# Nanobody design review: a Barstar family protein

Target, a Barstar family protein: MWAPYDSQGRAAWLDLTTRAWRVPTPRPDRSGGEYHLDGRFVTDVPGLHCAIAEALLGPGRYFGREWNAFKDCLCGGFGVAPPFTLTWHDSEVAHRALADVVEDPEGQLSYFEEIVQLLERRGVTVVLR

Starting nanobody, numbered sequentially: QVQLQESGGGSVQAGGSLTLSCAASGYTYRLLYMGWFRQAPGKENEGVAAIRTLSGTTTYADSVKGRFTISRDNAKDTVYLRMNSLKPEDTAIYYCASTQVSIWNRETVDYWGQGTQVTVSS

Predicted starting complex, target first:
């Protein structure tokens, strides 16, 4: 119970409960499903990861908040694992907004393109709309 | 929309070479595969070669492996099919094709070119 703690105690409580949600669970993953990503608001890297988590698991859920965590989530343990189909609606928003954002500074792909390629390599069928 | 424009078709003697080009324009950022299909007279349309736009990974029909090479110009949305050691059975209309889905087959093609004739004479 966090309610009787001061601000420091409440912050520590929240951090512990947030970490618990980011840890893989023993529950079986779903696979083979079809998911739809609303791309209209994917204007930065955090927004991309929020939109992916929302598409796969629903609002307020976790599927990685940055590149390495997202890669780990695709290995399973977070509710959904490849193979599955992801239809990315209004994908031009991310394409444009992340055009100059890179994960690999020596690579040729934008962050958006790197995410799509990673999904393909992990057995996700990607549909860009 | 996406438009595909082929060029480079023509007539050649058996054993000769041709290079086809396909330039894509429009919303090309959505394309996940580009490649070629062909249709010979009286035959069904068949896949020839494809390239994944992001990784550059290529695939080929067994009948053209070792003779045809697909490549892509990363600075432009242009795909090339270099056809060497051409045979009369390579005679067909060649169609550029592209997909917005990460699956390559005739049913997943989203955009087709107009086609270019390749004729290989004995």
């Amino acid at each position: 119970m966090w309610a009787p703690y001061d601000s420091q105690g409440r912050a520590a409580w929240l951090d512990l409960t947030t970490r618990a949600w980011r840890v893989p669970t023993p529950r079986p993953d779903r696979s083979g499903g079809e998911y739809h990503l609303d791309g209209r608001f994917v204007t930065d890297v955090p927004g991309l990861h929020c939109a992916i988590a929302e598409a796969l698991l629903g609002p307020g859920r976790y599927f990685g908040r940055e590149w390495n965590a997202f890669k780990d989530c695709l290995c399973g343990g977070f509710g959904v694992a490849p193979p599955f189909t992801l239809t990315w609606h209004d994908s031009e928003v991310a394409h444009r907004a992340l055009a100059d954002v890179v994960e690999d500074p020596e690579g040729q792909l934008s962050y958006f393109e790197e995410i799509v390629q990673l999904l393909e390599r992990r057995g996700v069928t990607v549909v860009l709309r | 929309q996406v438009q595909l424009q082929e060029s480079g078709g023509g007539s050649v003697q058996a054993g000769g070479s041709l290079t086809l080009s396909c330039a894509a324009s429009g919303y090309t950022y959505r394309l996940l595969y580009m490649g070629w299909f062909r249709q010979a007279p009286g035959k069904e349309n068949e896949g020839v070669a494809a390239i994944r736009t992001l990784s550059g990974t290529t695939t080929y029909a067994d009948s053209v492996k070792g003779r045809f090479t697909i490549s892509r110009d990363n600075a432009k949305d242009t795909v090339y099919l270099r056809m060497n050691s051409l045979k009369p059975e390579d005679t067909a209309i060649y169609y550029c094709a592209s997909t917005q889905v990460s699956i390559w087959n005739r049913e997943t093609v989203d955009y087709w070119g107009q086609g270019t004739q390749v004729t290989v004479s004995s």

All structures and outcomes here are computed predictions; none was measured experimentally.

## Round 1

The swaps were L54F, S55R and S102Y. Binder L54 lay against target helix residues E113, V116 and Q117, and S55 grazed Q117. S102 touched target E120 and hydrogen-bonded to the V126 backbone.

The set was predicted to weaken binding greatly, leaving the starting nanobody as the baseline. No reliable pose emerged; the larger side chains may have crowded the interface.

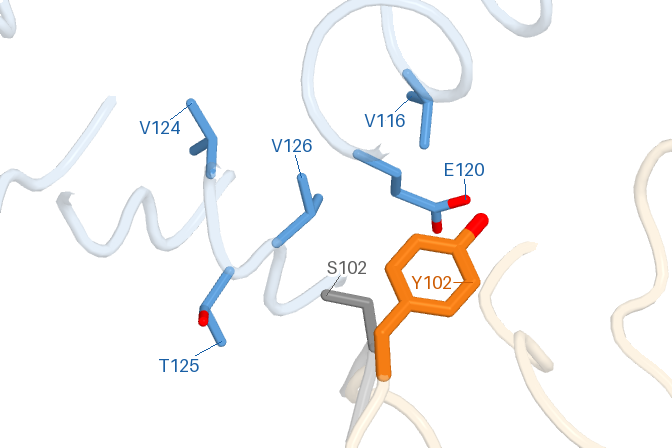
S102Y overlaid on the baseline pose, with the old side chain gray, the new orange, and target residues including E120 and V126 blue. Here and below, any dashes link polar atoms that lie close in one sampled model; the text goes by what most predictions agree on, which may be fewer bonds.

## Round 2

Y29W changed a CDR1 residue resting on target E92 and H95, and I103M a CDR3 residue against target T125.

Predicted affinity was higher, and both swaps entered the baseline. W29 kept its partners and added target S91, while M103 still met T125. The broader ring may have covered the helix better, though neither swap was tested alone.

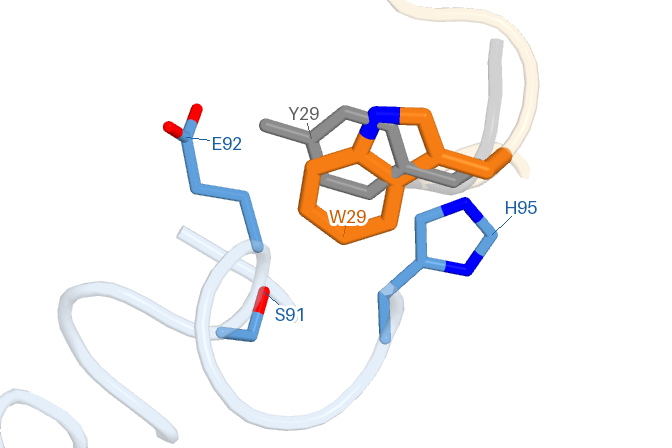
Y29W beside target S91, E92 and H95.

## Round 3

L54D and S55E replaced the CDR2 leucine on target E113, V116 and Q117, and the serine at the edge of Q117.

The pair was computed to be highly unfavorable and was dropped. Its placement was uncertain, but two carboxylates near target E113 and E120 plausibly traded hydrophobic packing for repulsion.

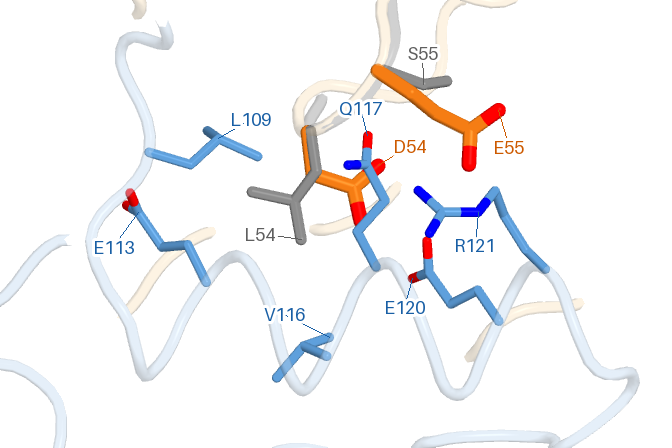
L54D and S55E overlaid on the baseline pose near target E113, Q117 and E120.

## Round 4

L32P altered the CDR1 leucine against target strand residues V126 and L128, and R52Y an arginine that brushed target E120.

Predicted affinity fell sharply, so the baseline stood. No dependable pose was found. Proline, which lacks a backbone NH, may have distorted CDR1.

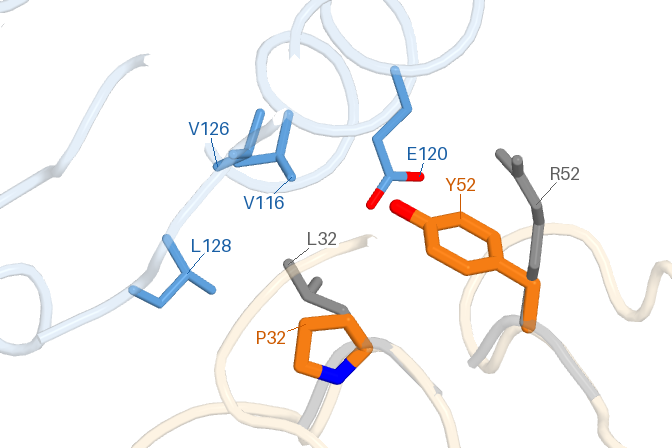
L32P and R52Y overlaid on the baseline pose near target E120, V126 and L128.

## Round 5

W29M, R30Y and L54V came together. W29 had covered target S91, E92 and H95, R30 had met target R129, and L54 had sat on the helix around target V116.

These swaps were expected to hurt badly and were discarded. The binding geometry was unclear, although smaller residues at 29 and 54 may have loosened both helix contacts.

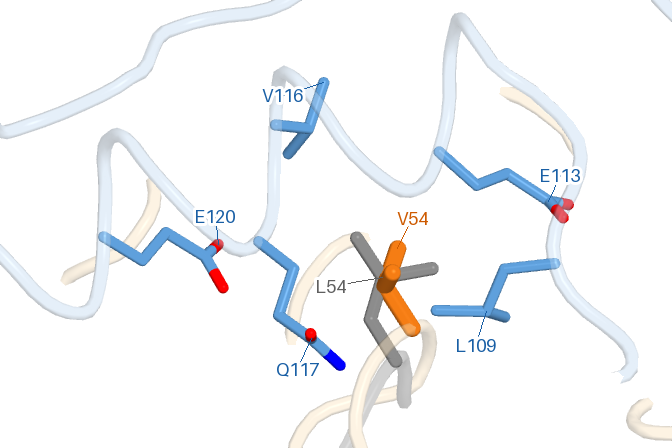
L54V beside target E113, V116 and Q117.

## Round 6

R52K shortened a side chain in light contact with target E120, and L54S changed the leucine over target E113, V116 and Q117.

The variant was set aside with much lower predicted affinity and no trustworthy pose. Lysine preserved the charge, but small, polar serine probably could not cover V116 as leucine had.

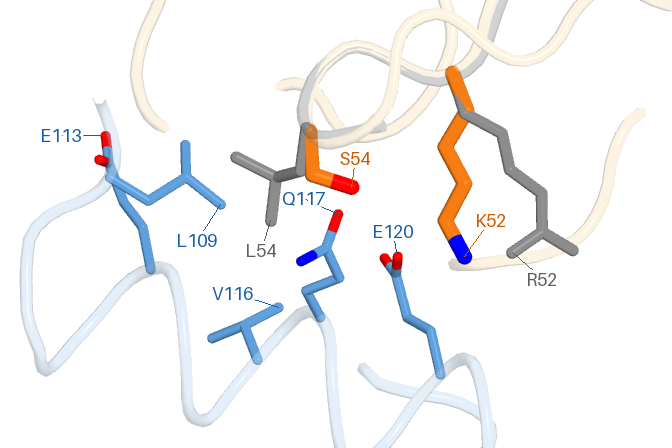
L54S and R52K overlaid on the baseline pose near target V116, Q117 and E120.

## Round 7

L32M and L54W exchanged two leucines, the first on target V126 and L128, the second on target E113, V116 and Q117.

Together they were predicted to weaken binding markedly, and neither was kept. M32 held only L128. W54 reached target F112 and L128 but left Q117. Hydrogen bonds appeared from binder Y33 to target E120 and from S102 to the target V124 backbone, yet apparently could not offset the altered packing.

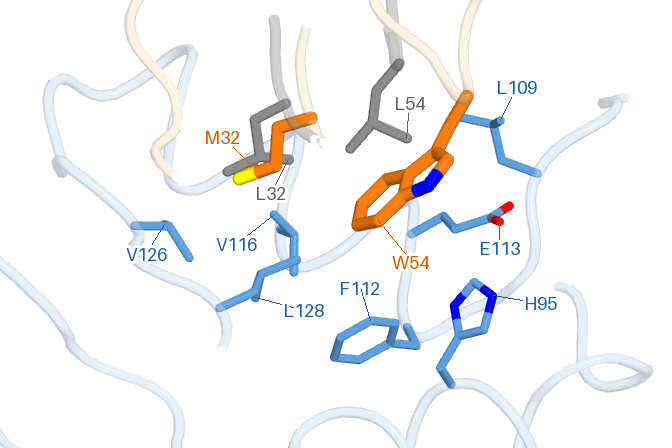
L54W and L32M among target F112, V116, V126 and L128.

## Round 8

R30A and Y33A trimmed two CDR1 side chains. R30 had leaned on target R129, while Y33 had no lasting target contact.

The pair was computed to be favorable and joined the baseline. A30 only skimmed target L128, and A33 had no steady partner. Elsewhere, L32 gained target V116, the L54 backbone hydrogen-bonded to target Q117, and S102 bonded to the target V124 backbone. Removing bulk, and a positive charge beside R129, may have let the loops settle closer.

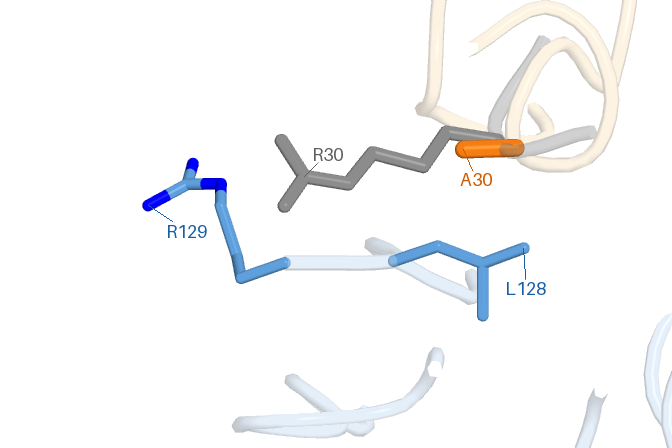
R30A beside target L128 and R129.

## Round 9

This round combined Y27K, M103T and D110E. Y27 had grazed target E92, M103 had rested on target T125, and D110 had no stable target contact.

The combination was predicted to strengthen binding and became the baseline. K27 formed a salt bridge with target E92, and E110 another with target R129. T103 stayed on T125, while S102 lost its bond to target V124. The charge pairs likely contributed, with glutamate reaching farther than aspartate, but no swap was isolated.

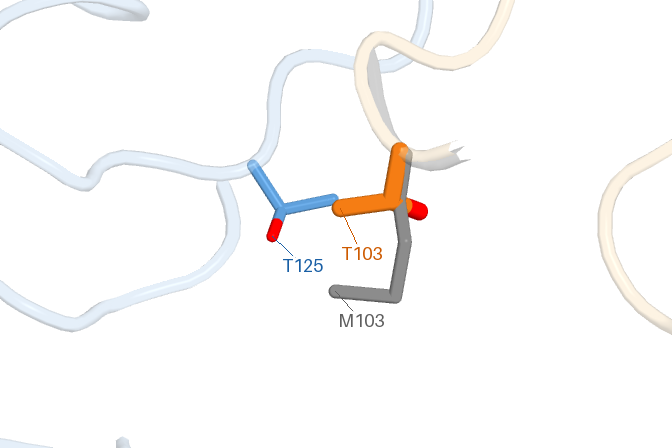
M103T against target T125.

## Round 10

A30T and V101L enlarged an alanine just touching target L128 and a valine lying on target V127.

Predicted affinity was far lower, and the baseline held. T30 packed against L128, L101 kept V127, and S102 gained a hydrogen bond to target E120. However, W29 lost target F112, L32 lost target V116, and Q100 lost a hydrogen bond to the L128 backbone. The extra bulk may have shifted the binder along the strand.

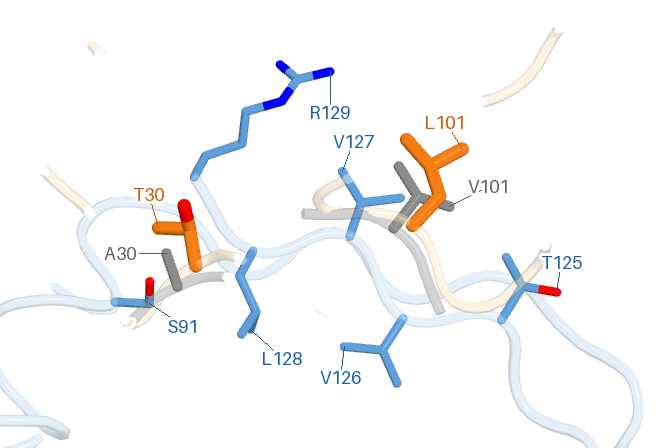
V101L and A30T beside target V127 and L128.

## Round 11

K27E reversed the charge paired with target E92. L54M replaced the leucine on target E113, V116 and Q117.

The computed effect was strongly unfavorable, so both were dropped. E27 put a negative charge beside E92, and M54 lost V116 while keeping the backbone hydrogen bond to Q117. Repulsion and poorer hydrophobic packing could each have contributed.

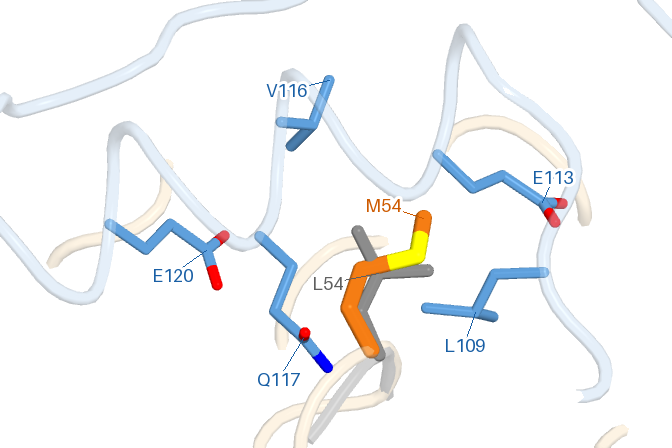
L54M near target E113, V116 and Q117.

## Round 12

L54I moved the branch point of the side chain over target V116. S102A removed the hydroxyl from a residue that touched target E120 and hydrogen-bonded to the V126 backbone.

The swaps were expected to hurt severely and were not retained. The binder could not be placed reliably. Leucine's shape, serine's hydrogen bonding, or both may have mattered.

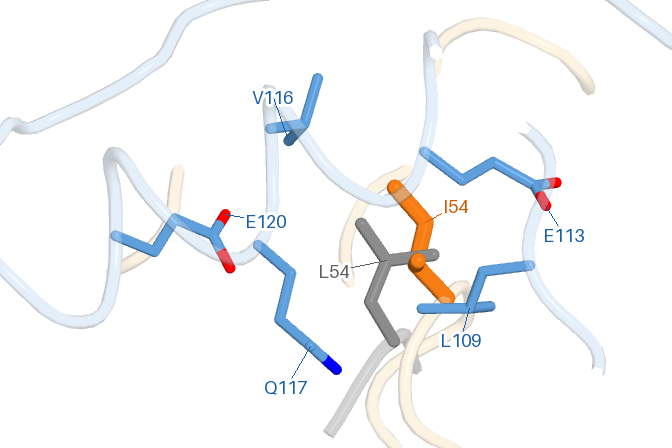
L54I near target E113, V116 and Q117.

## Round 13

K27D and R52V replaced two basic residues, which in this baseline formed salt bridges with target E92 and E120, respectively.

Predicted affinity dropped steeply, leaving the baseline unchanged. D27 made no steady contact, and V52 scarcely reached E120. The S55 backbone gained a hydrogen bond to E120, while S102 lost its packing on target V126. Losing both salt bridges was the likeliest cause.

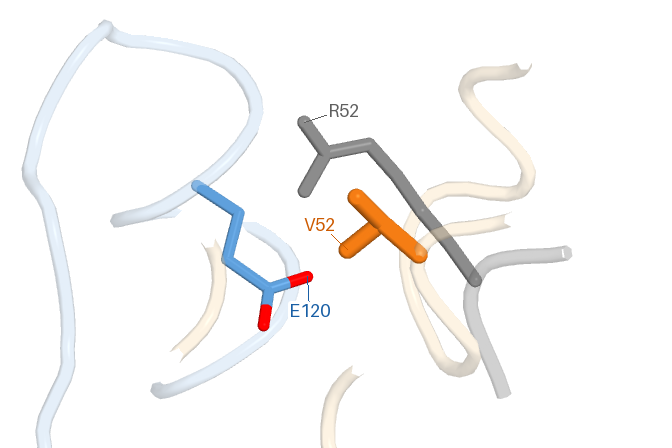
R52V beside target E120.

## Round 14

The swaps were L32R, S55G and T103V. L32 had contacted target V116, V126 and L128, S55 had brushed target Q117, and T103 had met target T125.

Binding was predicted to weaken substantially, and none was carried forward. R32 formed a salt bridge with target E120 but kept only L128 of its former partners. G55 and V103 retained their contacts, while L54 lost its backbone bond to Q117. The new charge pair seemingly could not replace the hydrophobic packing.

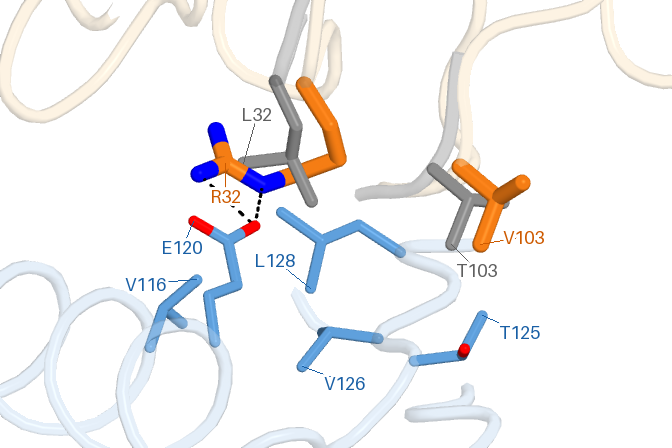
L32R and T103V among target E120, T125 and L128.

## Round 15

L32E and T103R introduced charges where leucine had touched target V116, V126 and L128, and threonine had touched target T125.

This pair was computed to be very unfavorable and was discarded. No credible pose resulted; burying a carboxylate on that nonpolar patch was probably costly.

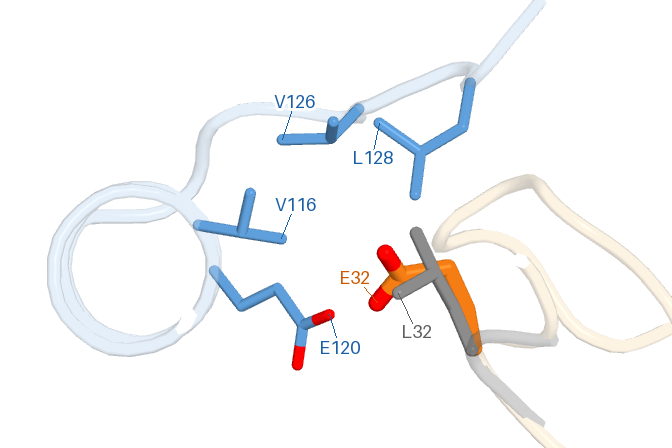
L32E overlaid on the baseline pose near target V116, V126 and L128.

## Round 16

W29Y, L54F and N105G were tried together. W29 had spanned target S91, E92, H95 and F112, L54 had covered target E113, V116 and Q117, and N105 had no persistent contact.

Predicted affinity was much lower, and the baseline stayed. Y29 hydrogen-bonded to E92 but lost S91 and F112. F54 added target L109 and A30 settled on target L128, but the R52 salt bridge to target E120 disappeared. Reduced coverage at 29 and crowding at 54 may have outweighed the gains.

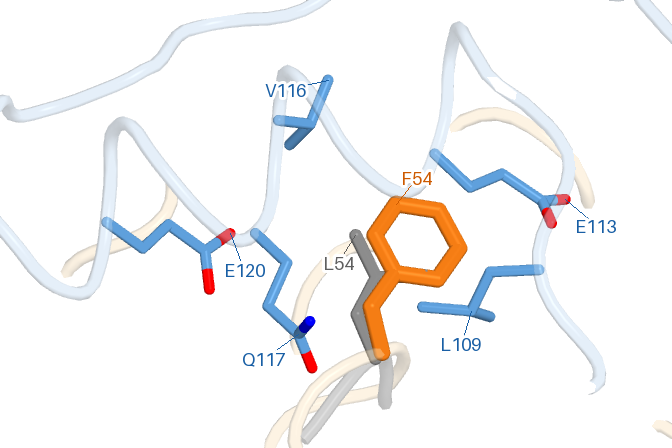
L54F among target L109, E113, V116 and Q117.

## What the predictions favored

The best design came from round 9 and carried Y27K, Y29W, R30A, Y33A, I103T and D110E. Its predicted affinity was far higher than the starting nanobody's, and its interface was modelled with confidence.

Final sequence: QVQLQESGGGSVQAGGSLTLSCAASGKTWALLAMGWFRQAPGKENEGVAAIRTLSGTTTYADSVKGRFTISRDNAKDTVYLRMNSLKPEDTAIYYCASTQVSTWNRETVEYWGQGTQVTVSS

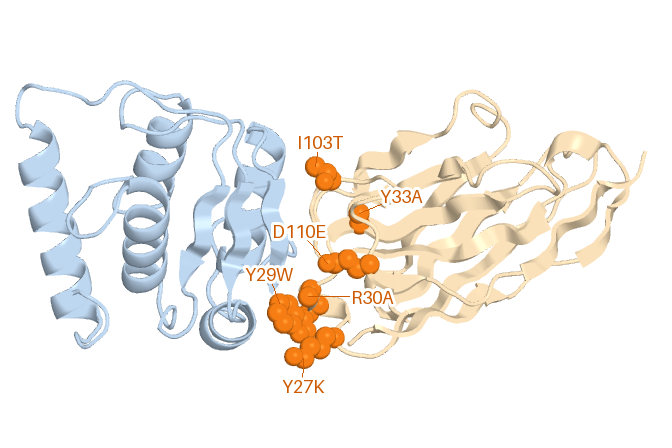
The final complex, with the target pale blue, the binder pale orange and side chains that differ from the start as orange spheres.

The predictions favored a hydrophobic center, with leucine at binder 32 on target V116, V126 and L128, and leucine at 54 on the helix around V116. Beside it, binder Q100 and S102 paired backbone to backbone with target L128 and V126, while V101 and T103 rested on target V127 and T125. A broad aromatic ring suited position 29, and alanines suited 30 and 33. Complementary charges completed the site: binder K27, R52 and E110 opposite target E92, E120 and R129.

The predictions argued against acidic residues at 27, enlarging 30 and 101 together, and replacing L32, R52, L54 or S102, even conservatively. Because swaps always came in groups, these preferences for individual positions remained inferences.